# Shaping a minibinder for an ArsR family regulator

The target is an ArsR family transcriptional regulator from Thermosphaera aggregans, or possibly one domain of it. Proteins of this family typically control genes by binding DNA.

Target sequence: MPKEQAQQPATEKSKEVKIIAKQVFTLSDIEKNPRALKLLYVINNVGSISEKALQYLLYYMRESGVDFKYAFTTIGGVPSSRELLNEILSLKYVGLIESLPNRKIVLTGLGKEFLASHLNALSEEEKNLLNKALEDVKPKIVPIDAEVDIKLKRQSRR

The binder is an 86-residue miniprotein, starting from this sequence: EMTIRLENLSRLLRAAKRVLDSPERDSDRRKKLRQFAREIFEAIQENPDDDGTIEVPLPPYAERTDDQYEAALRLLEQKIEEIENQ

Predicted complex (target, then binder):
Amino acid sequence: MPKEQAQQPATEKSKEVKIIAKQVFTLSDIEKNPRALKLLYVINNVGSISEKALQYLLYYMRESGVDFKYAFTTIGGVPSSRELLNEILSLKYVGLIESLPNRKIVLTGLGKEFLASHLNALSEEEKNLLNKALEDVKPKIVPIDAEVDIKLKRQSRR
Amino acid sequence: EMTIRLENLSRLLRAAKRVLDSPERDSDRRKKLRQFAREIFEAIQENPDDDGTIEVPLPPYAERTDDQYEAALRLLEQKIEEIENQ
Repeated sequence: MPKEQAQQPATEKSKEVKIIAKQVFTLSDIEKNPRALKLLYVINNVGSISEKALQYLLYYMRESGVDFKYAFTTIGGVPSSRELLNEILSLKYVGLIESLPNRKIVLTGLGKEFLASHLNALSEEEKNLLNKALEDVKPKIVPIDAEVDIKLKRQSRR
Repeated sequence: EMTIRLENLSRLLRAAKRVLDSPERDSDRRKKLRQFAREIFEAIQENPDDDGTIEVPLPPYAERTDDQYEAALRLLEQKIEEIENQ
């Protein structure tokens, strides 16, 4: 970030800027990101999951020995990680995951193909650890997704 | 040829944000969102990436889904917030 802009920031409020469109993430960037690959693995394993439930899932998986290293904060007992939200955003941007009309996240067809093509980047030990932690934590997530479904039905009148 | 006043970009982004944050039952709002995104991204061409230039996240490829457009607009929102917080 520039320490001082060539022009006074917000001076006159007549500042014009030149806009450059740039792809900020590519599939190649995801290939080089083991954490994103593990996230795709988890989403594929559960099938579909709300963003809220995914926050809880990864938060609780830390207790089962699997730490994605997203920094979580809790407000009112609700875990949230900006890093996880940004990762989700990146995966949607490149087209590997999408939201269904019920707002649950799933892998797209491209996402399933991408994960299948890159499973070798995850060791068998890593996959075993992920599978065990998922078995331990998935039952705790079921009520959270049920709450999301009920809330969405109440809001659908908009 | 892609010169825009920062105020106009911010106005377009605020309009897109209202659509992004609305319930998904209004298909007219989703069409407006896609139109805003298209206007912003199609107006951006190859330019020097120095000297008063704002990088706008362009969604990959032409046949983009609504989720890819939404993600691109949310990334743009993050970029604008970073600039405004300086």

The site spans the target's S14 to F25, a stretch that includes a strand, and a helical face running from N86 to V94. The target's G95, E98, S99 and R103 are also part of it.

Each trial makes one or more swaps in the template, meaning the best binder so far. All structures and outcomes here come from computation, and none has been measured in an experiment. The first template is the starting design, which has no reliable placement on the target.

## The binder's helices 1 and 3

Trial 1. Would you expect E7->D with D67->S to loosen the binder's hold on the target?

Prediction: No, the pair tightens it, and this becomes the template. The binder now settles into a definite pose. D7 in helix 1 hydrogen-bonds to the target's S14, while S67 in helix 3 rests against the target's E98 and hydrogen-bonds to the backbone of S99. A neutral serine plausibly suits a spot beside glutamate better than aspartate does, but neither swap is tested alone.

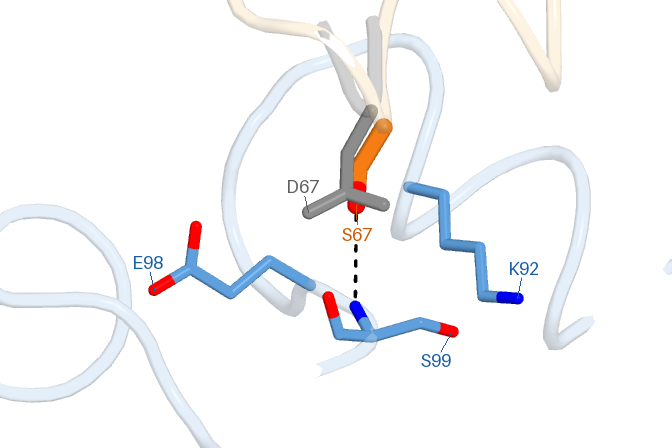
D67->S near the target's K92, E98 and S99, with the old side chain gray, the new one orange and target residues blue. In every panel, a dashed line is a polar contact in that particular model; some don't hold up in repeat predictions, and the text doesn't count them.

Trial 2. Should L9->A go into an affinity-maturation round?

Prediction: No, it seems to undermine binding. L9 in helix 1 only grazes the target's I19, yet with alanine the binder has no dependable pose. So light a contact hardly explains this. The leucine may instead help hold the binder's own fold together.

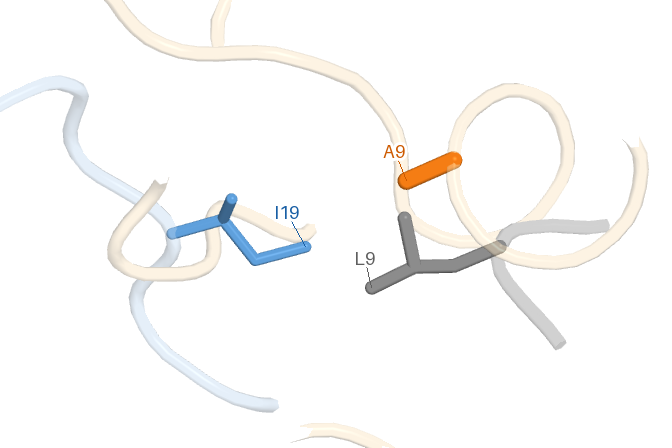
L9->A beside the target's I19.

## The binder's helix 2 and the loop at position 58

Trial 3. Does the variant with R30->Y, L58->P and Q78->T enhance binding?

Prediction: No, it reduces binding, and the pose becomes uncertain. In the template, R30 in helix 2 hydrogen-bonds to the backbone of the target's S99, and Q78 in helix 3 to the target's N86. The loop residue L58 lies against the target's A21 and K22, with its backbone bonded to K22 and Y93. Proline has no backbone NH to donate, which makes it a suspect, though any of the swaps could be responsible.

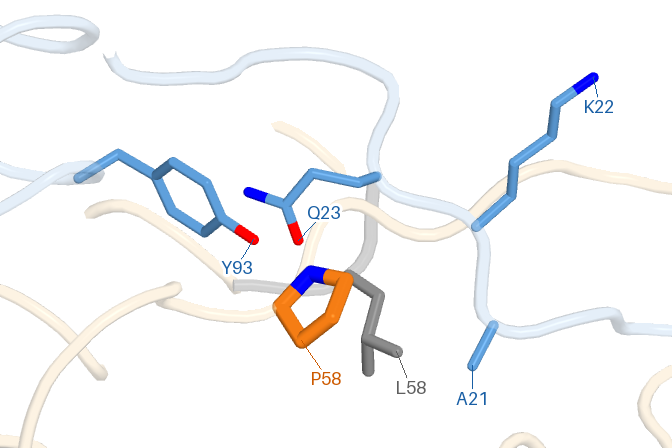
L58->P with the target's A21, K22, Q23 and Y93.

Trial 4. Is the variant with R30->I and I44->W a poorer binder than the template?

Prediction: Yes, it is poorer, with no trustworthy pose. Isoleucine cannot reproduce R30's side-chain hydrogen bonding to the target's S99. I44, also in helix 2, nestles against the target's I19 and A21, where tryptophan may be too bulky. The two effects cannot be separated.

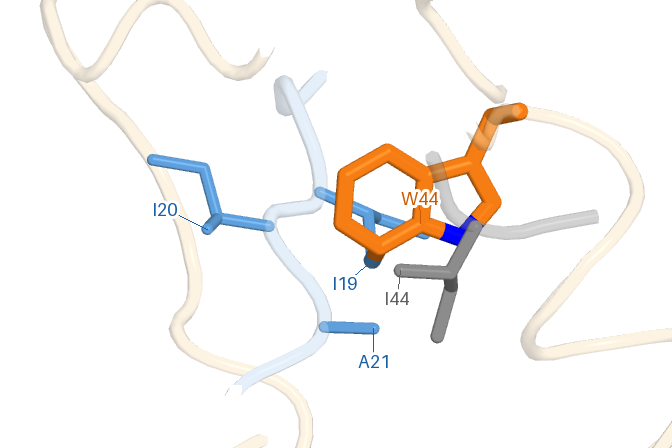
I44->W by the target's I19, I20 and A21.

Trial 5. Would you expect L9->T with R29->E to loosen the hold?

Prediction: Yes, it loosens greatly, and no clear pose emerges. R29 in helix 2 sits near the target's R103, so reversing its charge looks attractive on paper. However, the variant also gives up L9, with its light touch on the target's I19. Threonine, like alanine before it, may support the fold too weakly, which could mask any benefit from the glutamate.

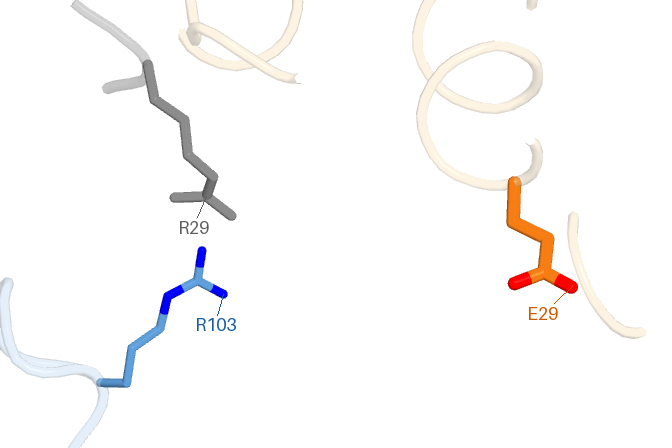
R29->E near the target's R103, with the variant laid onto the template's pose.

## Around the target's Y93 and the nearby strand

Trial 6. Should Q68->A go into an affinity-maturation round?

Prediction: No, it seems to weaken binding. Q68 in helix 3 hydrogen-bonds to the backbone of the target's Y93 and leans on G95. Alanine has neither the reach nor the polar group for that job, which may be why the binder no longer finds a reliable position.

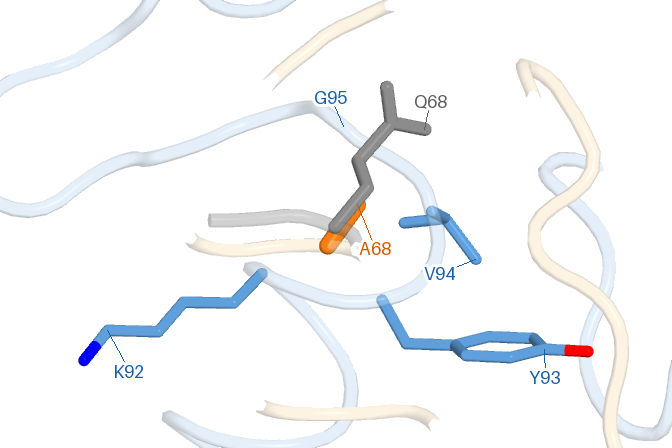
Q68->A with the target's K92, Y93, V94 and G95.

Trial 7. Does the L58->R variant enhance binding?

Prediction: Yes, it does, and it becomes the template. Arginine keeps leucine's backbone hydrogen bonds to the target's K22 and Y93 and still touches A21, though packing against K22 drops away. Nearby, the binder's E55 gains contact with the target's I20, and P59 with Y93, while the binder's L6 loses its packing against K15. Arginine finds no new partner itself, so the benefit may come from how the surrounding segment settles.

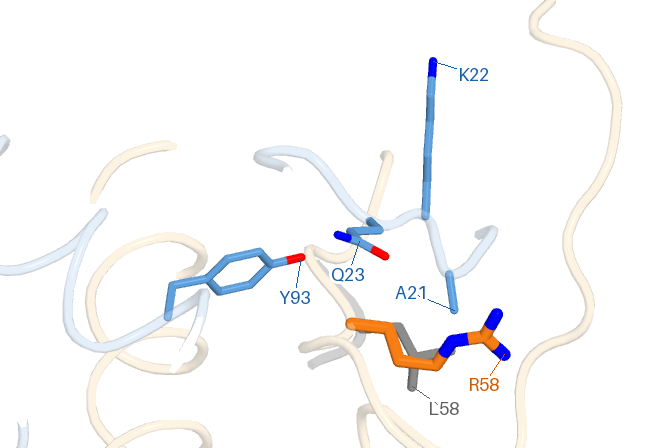
L58->R with the target's A21, K22, Q23 and Y93.

Trial 8. Is the variant with D7->R, N47->Q and P59->L a poorer binder than the template?

Prediction: Yes, it is poorer, and the pose shifts. R7 loses the bond D7 makes to the target's S14, and L59 loses the proline's contact with Y93. At position 47 in helix 2, a faint touch on the target's I20 gives way to packing against K18.

The binder's V56 and R58 gain some packing, but M2 and I4 lose their backbone pairing with the target's I19 and V17. That lost pairing may be the main cost, though it cannot be pinned on one swap.

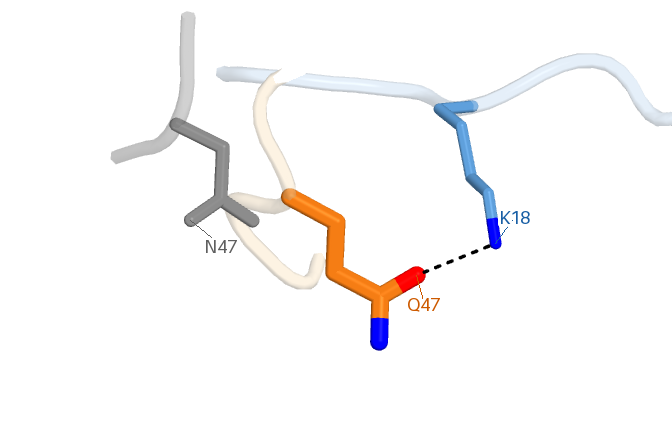
N47->Q by the target's K18, with the old binder laid onto the new pose.

Trial 9. Would you expect Q68->E to loosen the hold?

Prediction: Yes, it loosens. Glutamate still touches the target's G95 but loses the hydrogen bond to the Y93 backbone. The binder's P59, P60 and Y61 also lose contacts, while R5, V56 and R58 gain some. Glutamine's amide can donate a hydrogen bond to a backbone carbonyl, which neither charged glutamate nor alanine can do. Both results therefore suggest that position 68 needs a donor.

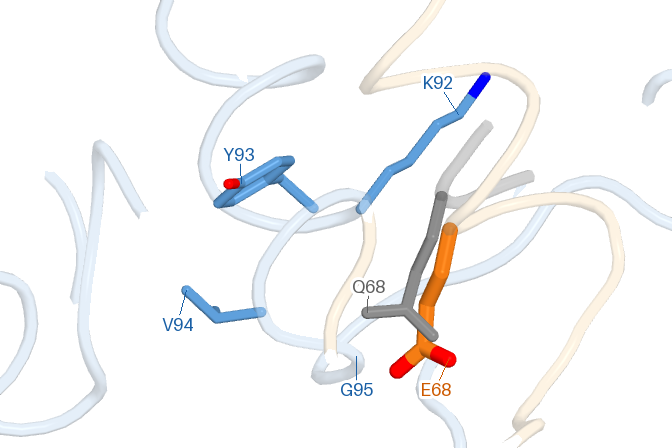
Q68->E with the target's K92, Y93, V94 and G95.

## Along the target's K15 to A21

Trial 10. Should M2->K, P48->Q and I83->V go into an affinity-maturation round?

Prediction: Yes, together they seem to boost binding greatly, and they form the new template. P48, in a loop, has no lasting contact, whereas Q48 lies against the target's I19 and hydrogen-bonds to the backbone of A21. Position 83 in helix 3, previously out of contact, now bonds through its backbone to the target's K15. K2 gives up methionine's packing and backbone pairing with the target's I19 and just brushes K18.

The binder's D49 takes over the pairing with I19, T53 pairs with the target's K18, and R5 meets E16. In exchange, T53 leaves the target's I20, and P57 and P59 leave Y93. Removing a proline may free the loop to follow the target's strand, but the credit belongs to the whole set.

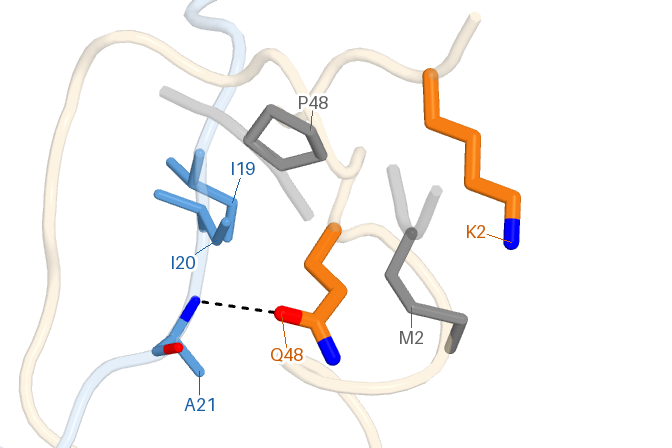
P48->Q and M2->K with the target's I19, I20 and A21, the old binder laid onto the new pose.

Trial 11. Does the L6->Y variant enhance binding?

Prediction: No, it reduces binding sharply. L6 in helix 1 pairs with the backbone of the target's K15 and fits against K15 and V17. Tyrosine retains only the packing on K15. The binder's I4 also loses its pairing with V17, and Q48 and D49 lose their packing and pairing at I19. The larger ring probably pries this edge of the interface apart.

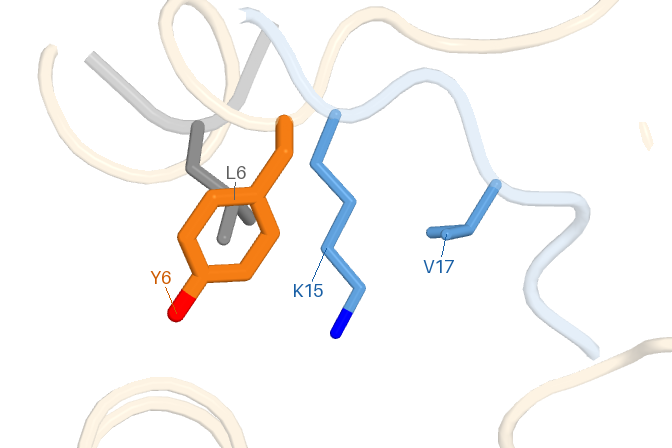
L6->Y with the target's K15 and V17.

## The binder's helix 3 and the segment from 52 to 58

Trial 12. Is the L75->I variant a poorer binder than the template?

Prediction: Yes, much poorer. In helix 3, either residue sits against the target's F25, L89 and Y93. Elsewhere, the binder's Q48 loses its packing on the target's I19, while T53 and P57 gain packing on K18 and Y93. These changes do little to explain so large a drop. Isoleucine branches close to the backbone, so it may fit the helix or this hydrophobic patch less well.

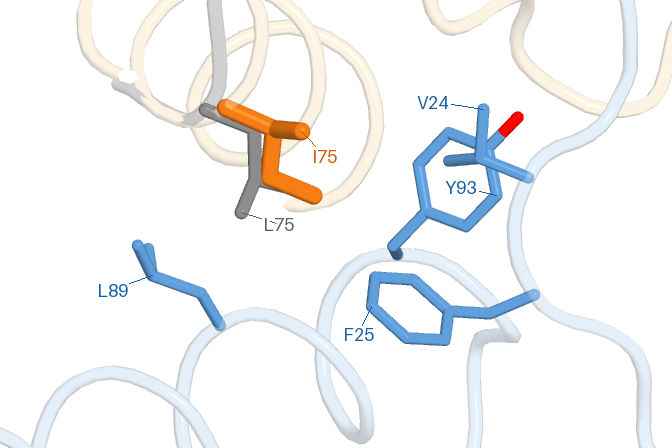
L75->I among the target's V24, F25, L89 and Y93.

Trial 13. Would you expect G52->A to loosen the hold?

Prediction: No, the hold is about the same, and the template keeps its glycine. G52, in a loop, skims the target's K18, I19 and I20, and alanine packs against them more fully. The binder's T3 also gains contact with the target's V17. However, T53 and I54 lose their backbone bonds to K18, and Q48 loses its packing on I19, so gains and losses appear to cancel.

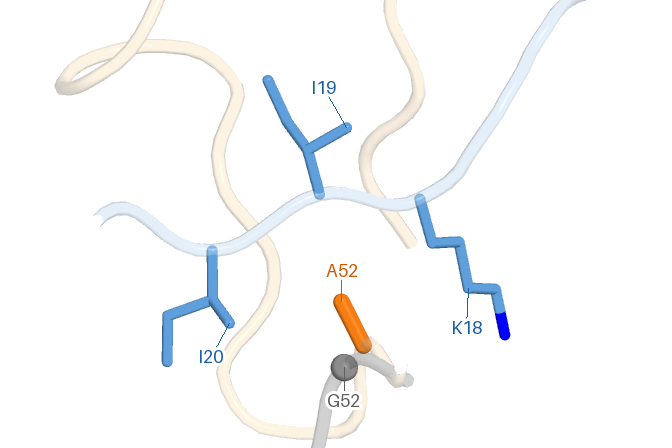
G52->A with the target's K18, I19 and I20.

Trial 14. Should Q35->A, T65->S and L75->I go into an affinity-maturation round?

Prediction: No, they seem to undermine binding severely. Position 35 in helix 2 stays clear of the target either way, and the loop position 65 gains only a faint touch on the target's E98. I75 keeps leucine's neighbours. The binder's P57 gains contact with the target's Y93 as P60 loses it, and S22 and D49 lose backbone bonds to the target's R103 and I19. Since L75->I is so costly alone, it is the likeliest cause.

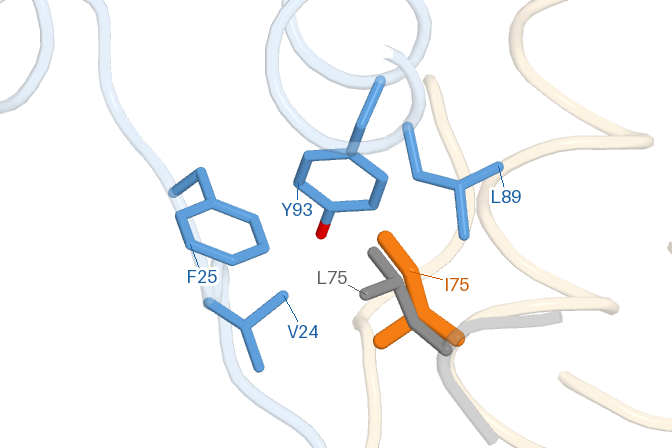
L75->I with the target's V24, F25, L89 and Y93.

Trial 15. Does the variant with I54->V, R64->M and L75->I enhance binding?

Prediction: No, it reduces binding greatly. In the binder's strand, V54 preserves the backbone pairing with the target's K18 and I20 but packs against V17 instead of I19. The loop position 64 remains out of contact, and I75 meets the same patch as before. The binder's Q48 and D49 lose their grip on the target's I19 and A21. With L75->I present, the other swaps are hard to judge.

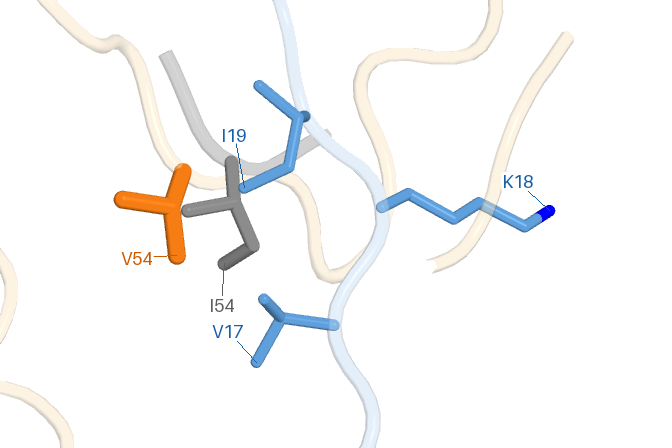
I54->V with the target's V17, K18 and I19.

Trial 16. Is the variant with R58->K, A71->L and L75->T a poorer binder than the template?

Prediction: Yes, far poorer, and it has no credible pose. In the template, R58 lies along the target's A21 and K22, its backbone bonded to K22 and Y93. A71 in helix 3 tucks against the target's L89, K92 and Y93, where leucine may not fit. Threonine at 75 is branched like isoleucine and also polar, a doubtful match for the target's F25, L89 and Y93. None of these swaps is isolated.

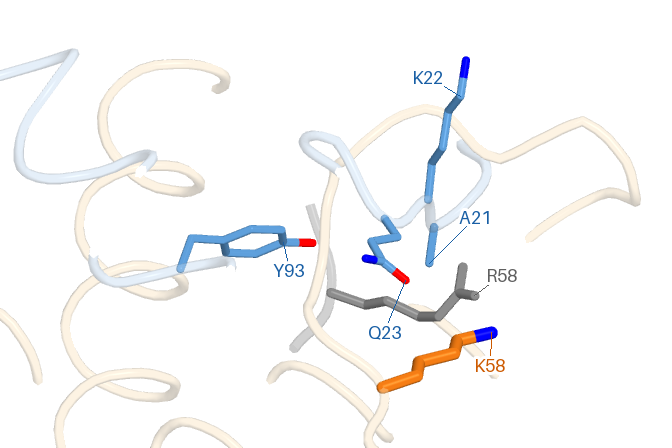
R58->K with the target's A21, K22, Q23 and Y93, the variant laid onto the template's pose.

## The whole interface

The best design comes from trial 10 and carries M2->K, E7->D, P48->Q, L58->R, D67->S and I83->V. It has a confidently modelled interface and is predicted to bind far better than the start.

Final sequence: EKTIRLDNLSRLLRAAKRVLDSPERDSDRRKKLRQFAREIFEAIQENQDDDGTIEVPRPPYAERTDSQYEAALRLLEQKIEEVENQ

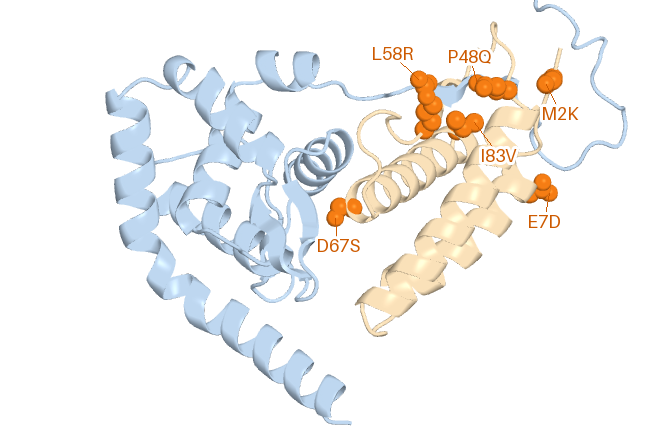
The final complex, with the target pale blue, the binder pale orange and side chains that differ from the start as orange spheres.

The predictions favor a binder that pairs backbone to backbone with the target from K15 to K22, here through I4, L6, D49, T53, I54, V56 and R58. Aliphatic side chains at binder positions 4, 6, 44, 54 and 56 cover the target's V17, I19 and A21. The binder's Q48 adds a hydrogen bond, and its E1 and D51 form salt bridges with the target's K18. At 58, arginine is preferred to leucine.

On the target's F25, L89 and Y93 patch, the predictions favor leucine at binder position 75, with a small alanine at 71 in the best design. Around it they favor neutral polar residues, most clearly a donor glutamine at 68 for the target's Y93 backbone. The binder's S67 and Q78, facing the target's S99 and N86, fit that pattern but are not tested alone.

The predictions argue against tyrosine at 6, a smaller residue at 9, alanine or glutamate at 68, and isoleucine at 75, however conservative that last swap looks.